# Reading the interface between a minibinder and a glutaredoxin domain

The target, a glutaredoxin domain-containing protein from Enterococcus: MITLYCKTNCIQCKKTKLFLDAHRIPYIEKNIEEKEEFREEVKLYGFQSVPVLIPNASTGLNPWFGFHADELRKLKQK

The starting design, a helical minibinder of 82 residues: GPSPEADELIENLLALAKMIRARFRRSRNDPRELRRMLRNLRRVINKIEKMDADPRRKRRALKVYRRLFREVEKALKRVESQ

Structure prediction before any mutation:
């Protein structure tokens, strides 16, 4: 399952969610403003800000920060 | 009891370990980066130890992360002894 760390009023978060929703790619959303635990998880992955996307572990893809259409296209299934 | 969210986090941390290993290979002579890696690895190990997750997943993840911690620690000792 893909995990997306996000916050409110975040343009790159919105763009990422719009891409995932439009392509019907399922994901778990974790808003770092709702729980300090989520903010700490972002730091565990080595990032300082959102959006952070954690691909499904089976894909072998690395996590990334920001809106990246090229990386998002790799999540599409045929 | 174990939660699906905790199990998913462990699987994500297992994937993260692969990324850290690749970064370690690129930074094995940089003591500043190695110290940063050790701090982050200790944080991850502590998080996994406290999680209410499937014990098999926890044991597997701890084995991976503790081994990685020791490898980075050895590299730091080598670099600091130069």
């Amino acid at each position: 399952m893909i995990t997306l760390y996000c916050k409110t009023n975040c343009i790159q978060c919105k763009k990422t969610k719009l891409f995932l929703d439009a392509h019907r790619i399922p994901y778990i959303e974790k808003n770092i403003e709702e729980k300090e635990e989520f903010r700490e998880e972002v730091k565990l992955y080595g990032f300082q800000s959102v959006p952070v996307l954690i691909p499904n572990a089976s894909t072998g893809l690395n996590p990334w920060f920001g809106f990246h259409a090229d990386e998002l296209r790799k999540l599409k299934q045929k | 009891g174990p939660s699906p969210e905790a199990d998913e986090l462990i699987e994500n941390l297992l994937a993260l370990a692969k990324m850290i290993r690749a970064r370690f290979r690129r930074s094995r002579n940089d003591p500043r980066e190695l110290r940063r890696m050790l701090r982050n690895l200790r944080r991850v190990i502590n998080k996994i130890e406290k999680m209410d997750a499937d014990p098999r997943r926890k044991r597997r993840a701890l084995k991976v992360y503790r081994r990685l911690f020791r490898e980075v620690e050895k590299a730091l000792k080598r670099v600091e002894s130069q």

The site centres on a target helix carrying E41, L44 and Y45, with I54, A57 and a loop around N62 nearby. The binder's first helix runs across target Y45, while its second gathers around target L44. All structures and binding effects described here are computed, and none has been measured.

Each mutant is built on the best design so far, called the reference, and compared with it. Changes are always in the binder.

## The surface around target Y45

What happens when helix 1 of the starting design receives N12L+L13Y+M19N?

Prediction: The mutant is predicted to diminish binding. In the reference, binder N12 rests against target Y45 and I54, L13 against target Y45, and M19 against target N62. The mutant cannot be placed reliably, so its contacts are unknown and no single change takes the blame.

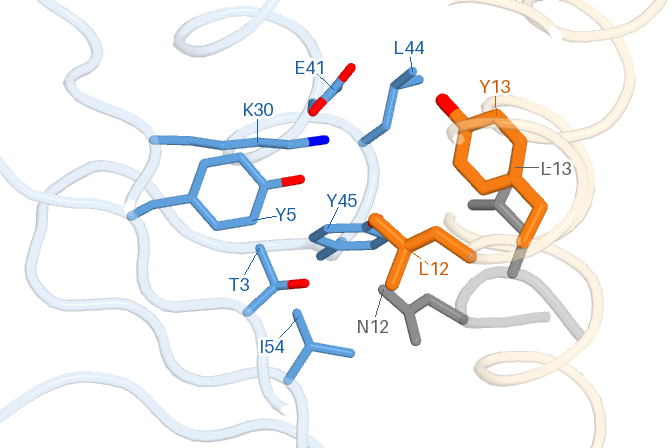
N12L and L13Y near target Y45, L44 and I54, with old side chains in gray, new ones in orange and target residues in blue. In every panel, a dashed line is a polar contact in that particular model; the text counts only contacts that most of the models share.

How does L16A+K18R+P31A fare?

Prediction: These changes are predicted to boost binding greatly. Binder K18 has no lasting contact, whereas R18 lies against target G60 and hydrogen-bonds to the backbone of target L61. Arginine's flat, donor-rich tip suits exposed loop backbone. Binder A16 still touches target Y45, and position 31 stays out of contact.

The binder also shifts: N12 gains a hydrogen bond to target Y45, L13 reaches target L44 and M19 reaches target F47, while E8 and A15 stop nestling against target M1 and A57. A smaller residue at 16 may permit this reseating, but the changes are not tested separately. All three carry forward in the new reference.

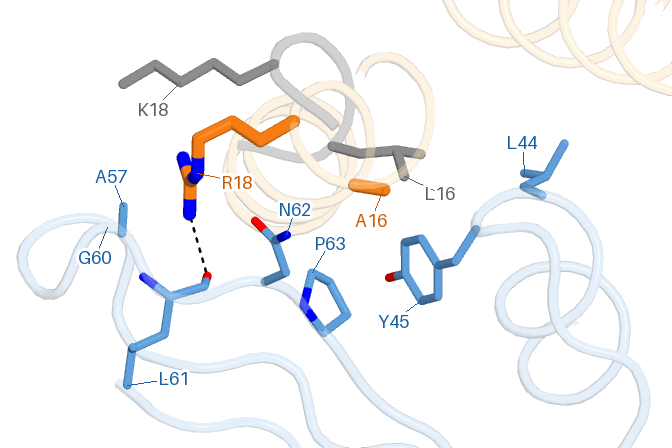
K18R and L16A with target Y45, G60 and L61.

What should we expect from E11G+A16S+R18W?

Prediction: Binding is predicted to diminish sharply, and no dependable pose emerges. Binder E11 only grazes target A57, but glycine may loosen the helix. Serine adds polarity where binder A16 meets target Y45, and tryptophan is a poor mimic of the arginine at the target loop. Any of these could contribute.

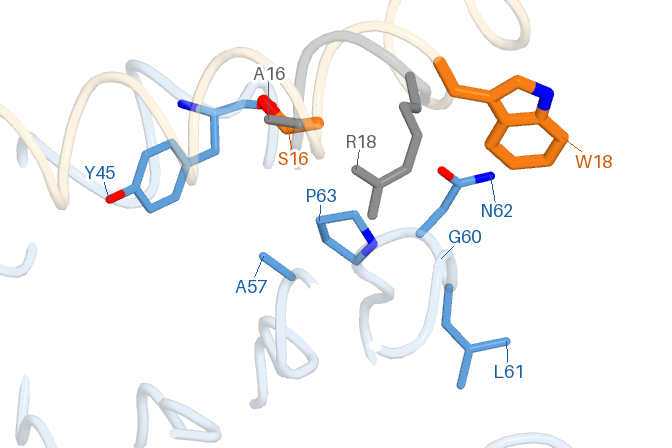
R18W and A16S with target Y45 and the loop from G60 to P63.

And if two helices change together, with M19G+N40Q+V44W?

Prediction: The combination is predicted to diminish binding greatly. Binder M19 leans on target F47, whereas glycine merely skims target N62 and P63. Binder Q40 touches target L44 without the backbone hydrogen bond of N40, and W44 spreads over target E40, E41 and L44. Binder I20 and R23 gain contacts, but L9 and N12 lose their packing against target Y45, suggesting that the new arrangement sacrifices a better fit along helix 1.

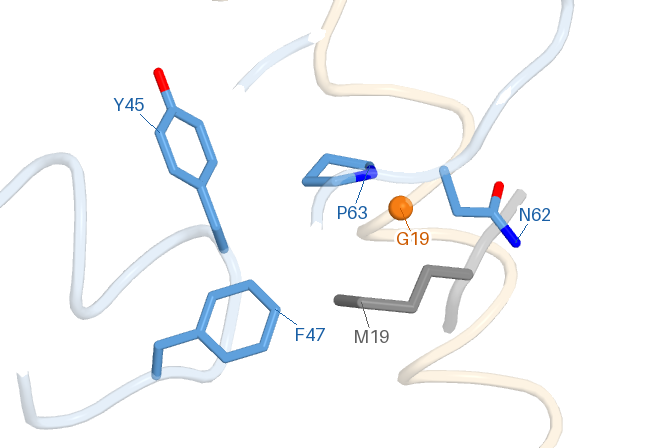
M19G with target Y45, F47, N62 and P63.

## Toward the ends of helix 1

Does S27A, late in helix 1, make a difference?

Prediction: Predicted binding is essentially unchanged. Neither serine nor alanine holds a contact with the target. A salt bridge appears far away, between binder E8 and target K30, without evident benefit, and the reference keeps S27.

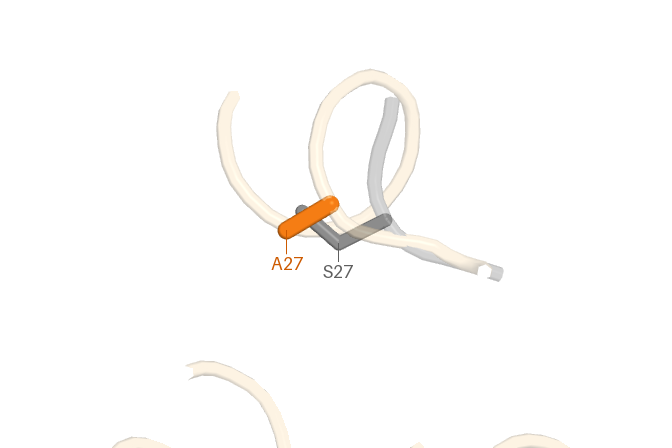
S27A, with no target residue close enough to draw.

What about E8T, toward the other end?

Prediction: This change is predicted to leave binding about the same. Binder E8 hydrogen-bonds to target T3, which the shorter threonine hardly reaches. That bond seems to be worth little, as often happens where water competes for polar groups. E8 stays.

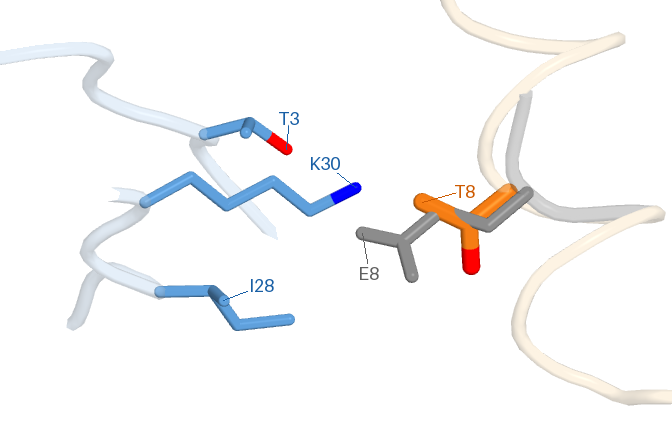
E8T with target T3, I28 and K30.

Where does E8F+E11V+R18T lead?

Prediction: The mutant is predicted to diminish binding strongly. Binder F8 exchanges the hydrogen bond to target T3 for nonpolar contact with target M1 and I28, and V11, like E11, just brushes target A57. Binder T18 gives up the hold on target G60 and L61 for a faint touch of N62, and binder L13 leaves target L44. The lost loop contact is a plausible cause, though this mutant cannot isolate it.

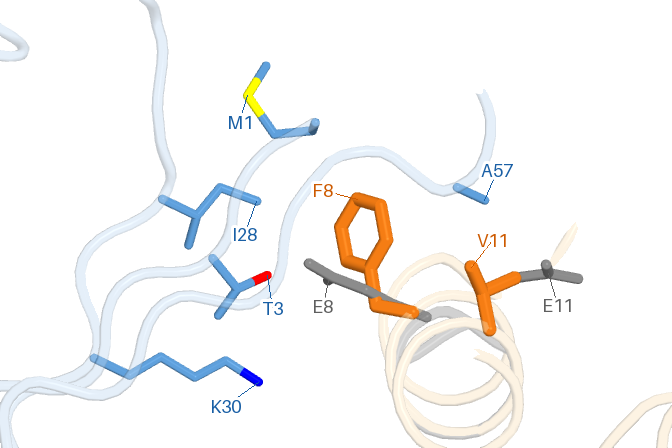
E8F and E11V with target M1, T3, I28 and A57.

## The target helix and the neighbouring loop

How does the reference respond to A16S+R23K+V44E?

Prediction: Binding is predicted to diminish greatly, leaving no trustworthy pose. In the reference, binder A16 meets target Y45, R23 hydrogen-bonds to the backbone of target G46, and V44 sits against target L44. Placing a charged glutamate beside that leucine is probably costly, although the other changes may share the responsibility.

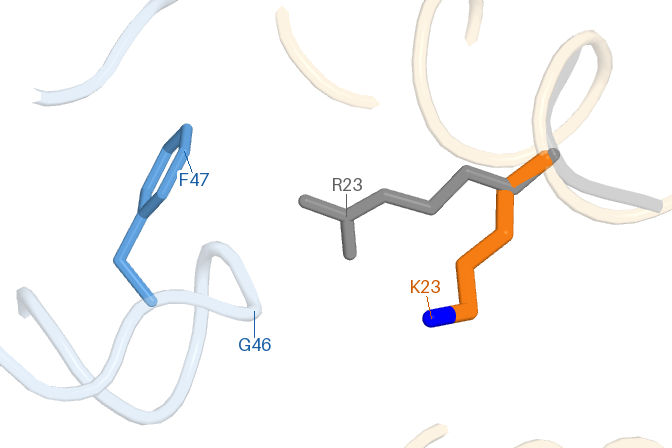
R23K, laid onto the reference pose, with target G46 and F47.

What does V44Y do alone?

Prediction: It is predicted to diminish binding severely. Binder V44 offers target L44 a compact nonpolar partner, and with tyrosine the complex cannot be modelled confidently. The mutants containing tryptophan or glutamate here also fare badly, which fits a need for something small and hydrophobic, though only tyrosine is tested by itself.

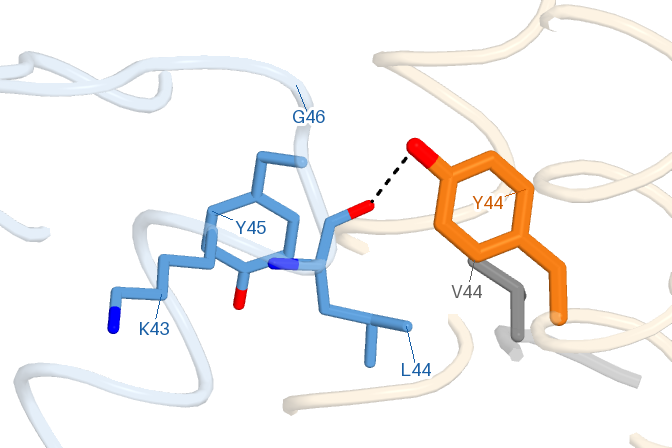
V44Y with target K43, L44, Y45 and G46.

And a tyrosine on helix 1, with L13Y?

Prediction: Here too, binding is predicted to diminish greatly. Binder L13 fits against target L44 and Y45, while Y13 makes only glancing contact with target E41 and Y45. Binder M19 gains target P63, but L9 parts from target Y45, N12 loses its hydrogen bond to that residue, and R18 lifts off target G60. The larger ring appears to unseat much of the helix.

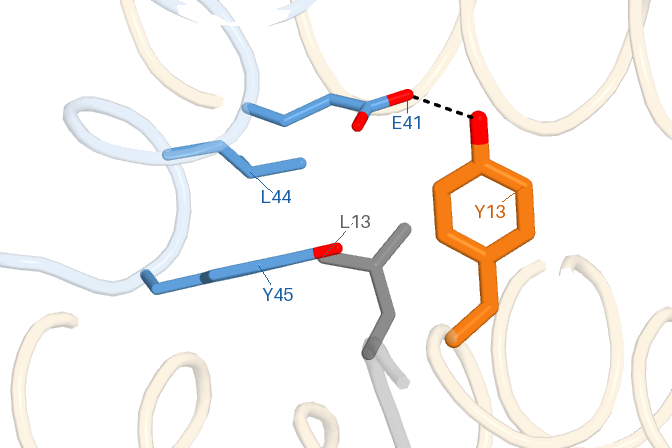
L13Y with target E41, L44 and Y45.

What follows from the single change R18I?

Prediction: Isoleucine is predicted to diminish binding sharply. The arginine's contact with target G60 and hydrogen bond to target L61 give way to a slight touch of target N62. New contacts from binder E8 to target K30 and binder R43 to target L44 do not compensate. This isolates position 18 and suggests that the loop rewards both reach and hydrogen-bond donors.

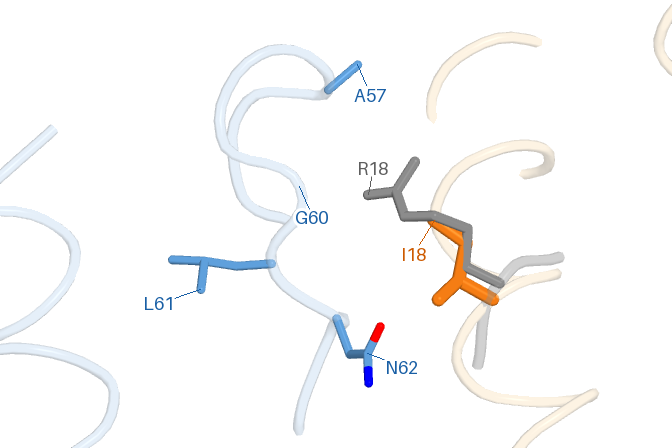
R18I with target G60, L61 and N62.

What if L9K puts a charge on helix 1?

Prediction: The change is predicted to diminish binding greatly. Binder L9 lies against target E41 and Y45, while K9 forms salt bridges with target E37 and E41. These look attractive, but charged groups must shed water to pair, and here the pairing apparently fails to repay the loss of leucine's packing.

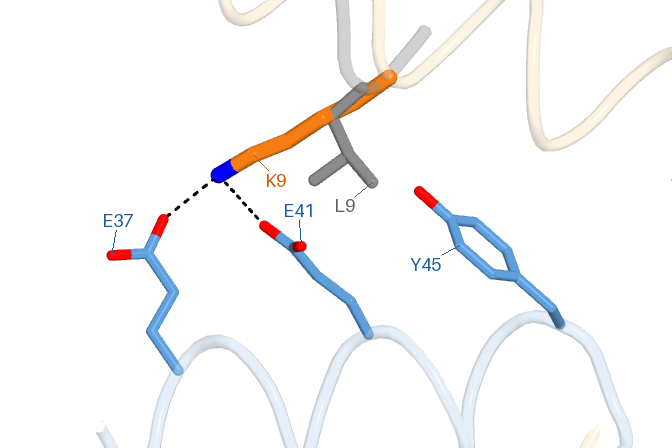
L9K with target E37, E41 and Y45.

How do N12E+R18S+V44Y behave together?

Prediction: They are predicted to diminish binding steeply, with no reliable placement of the binder. The changes replace binder N12, which hydrogen-bonds to target Y45 and touches target I54, along with R18 at the target loop and V44 beside target L44. Since V44Y is very damaging alone, we learn little about the other two.

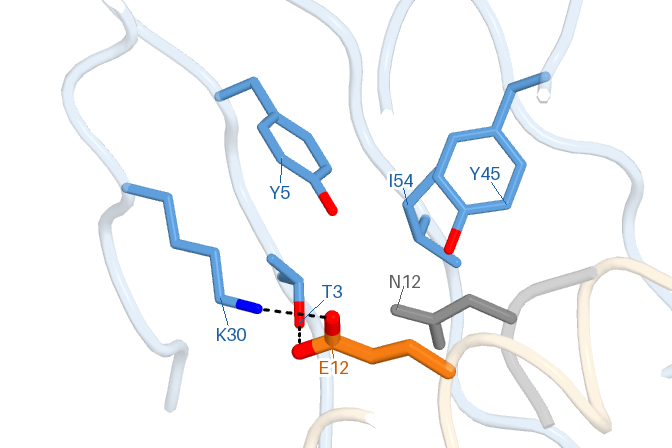
N12E with target T3, K30, Y45 and I54.

Does K47V, on helix 2, alter anything?

Prediction: Binding is predicted to hold roughly steady. Lysine and valine both touch target L44, and binder R43 now joins them. Lysine presumably uses its hydrocarbon stem for this contact, so valine can stand in. The reference retains K47.

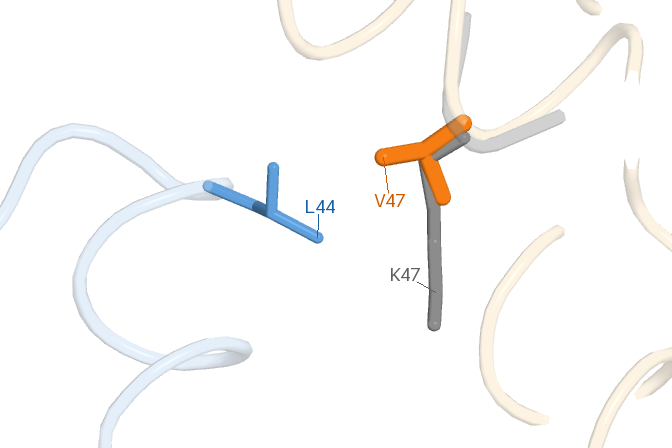
K47V beside target L44.

## Late helix 1 and the surrounding scaffold

What is the effect of I20F?

Prediction: Phenylalanine is predicted to boost binding. Binder I20 has no persistent contact, but F20 reaches target Y45, where one aromatic ring is a natural partner for another. Binder A15 gains target A57, R18 gains target N62, and M19 gains target Y45. In exchange, binder L9 leaves target Y45, N12 loses its hydrogen bond to it, and L13 leaves target L44. The ring probably fills available space, unlike the tyrosines at positions already in contact. I20F joins the reference.

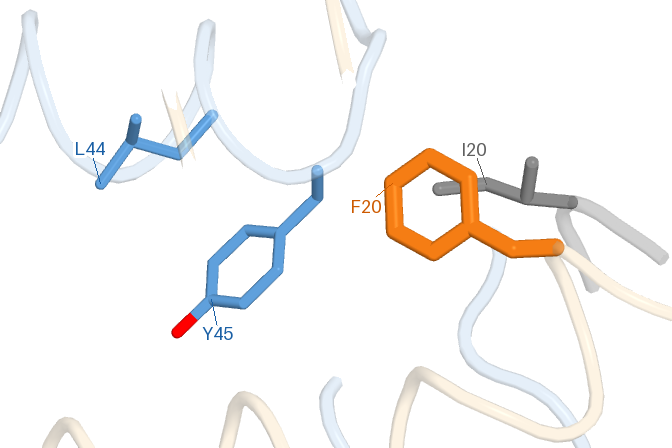
I20F with target L44 and Y45.

One turn along the helix, what does R23W do?

Prediction: This mutant is predicted to diminish binding. Binder R23 only brushes target G46, and tryptophan finds no stable partner. Binder R43 gains target L44, while R18 loses target N62. These small differences do not clearly explain the result.

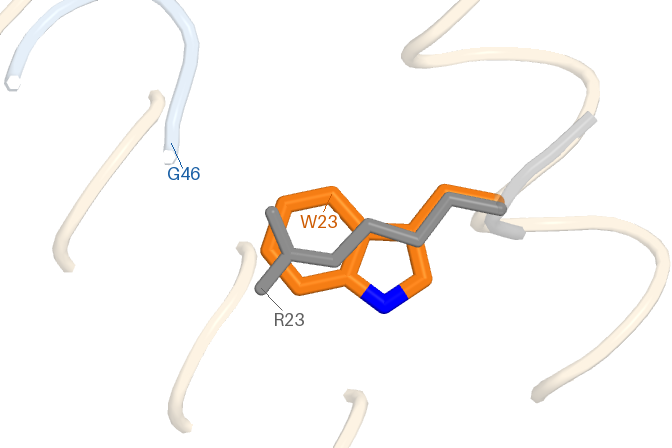
R23W near target G46.

Moving to helix 3, does V79A matter?

Prediction: No appreciable change in binding is predicted. Neither side chain engages the target. Binder R23 gains a hydrogen bond to the backbone of target Y45, to no clear advantage, and V79 remains.

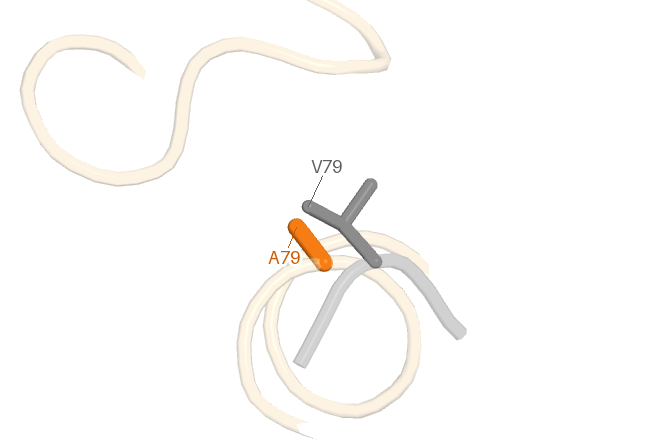
V79A, with no target residue near enough to show.

And F69Y, on the same helix?

Prediction: Binding is expected to stay level, so the change is not kept. Both rings remain clear of the target. At target N62, the backbone of binder M19 gains a hydrogen bond while binder R18 loses its contact, so that loss need not always be costly.

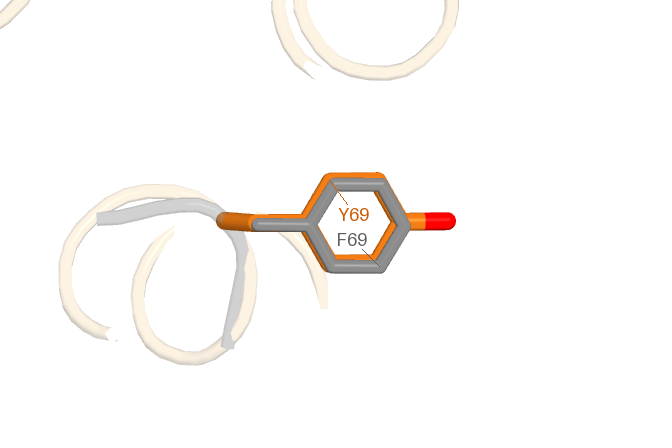
F69Y, with no target residue within drawing distance.

What comes of E11A+R23W+N46D?

Prediction: The trio is predicted to diminish binding. None of these positions holds a target contact before or after. Binder N12 loses a hydrogen bond to target T3, R18 trades packing for a hydrogen bond at target N62, and R43 gains target L44. The outcome resembles that of R23W alone, which may be enough to account for it.

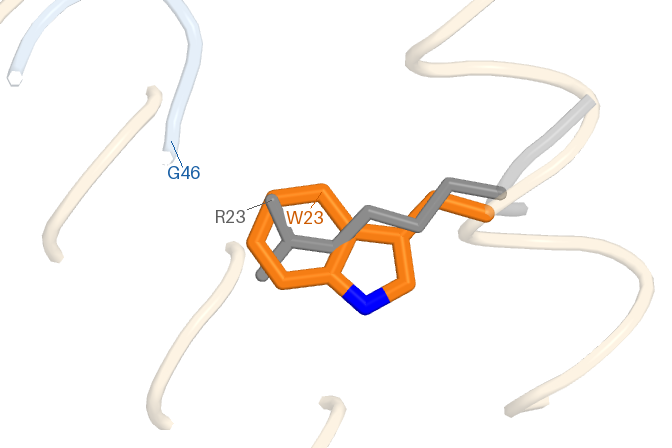
R23W in the combined mutant, with target G46.

## The whole interface

The best design carries L16A+K18R+I20F+P31A, which together are predicted to boost binding greatly over the start, and its interface is modelled with confidence.

Its sequence: GPSPEADELIENLLAAARMFRARFRRSRNDARELRRMLRNLRRVINKIEKMDADPRRKRRALKVYRRLFREVEKALKRVESQ

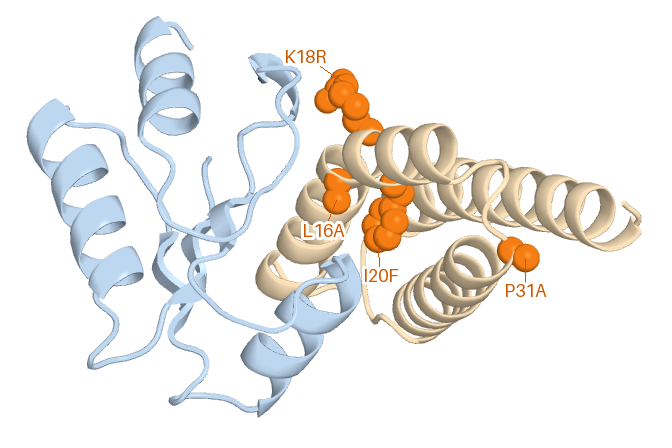
The final complex, with the target in pale blue, the binder in pale orange and side chains that differ from the start as orange spheres.

So what does this target want? The predictions favor a largely nonpolar helix face around target Y45: leucine at binder position 13, alanine at 16, methionine at 19 and phenylalanine at 20. Binder M19 also extends to target F47, N62 and P63, while N12 touches target Y45 and I54 and hydrogen-bonds to target T3. Single changes support the choices at 13 and 20, whereas those at 12, 16 and 19 rest on contacts and combined mutants.

On either side, the predictions favor leucine at binder position 9, against target E41, and arginine at 18, which in the final design hydrogen-bonds to the backbone of target G60. At target L44, they favor a compact valine at binder position 44, accompanied by the hydrogen bond from binder N40 to the target backbone. Binder positions 8, 27, 47, 69 and 79 tolerate the single changes tried.

The predictions argue against tyrosine at binder positions 13 and 44, lysine at 9, tryptophan at 23 and giving up the arginine at 18. Added bulk seems to pay where it closes a gap to the target, and to cost where a smaller nonpolar side chain already fits.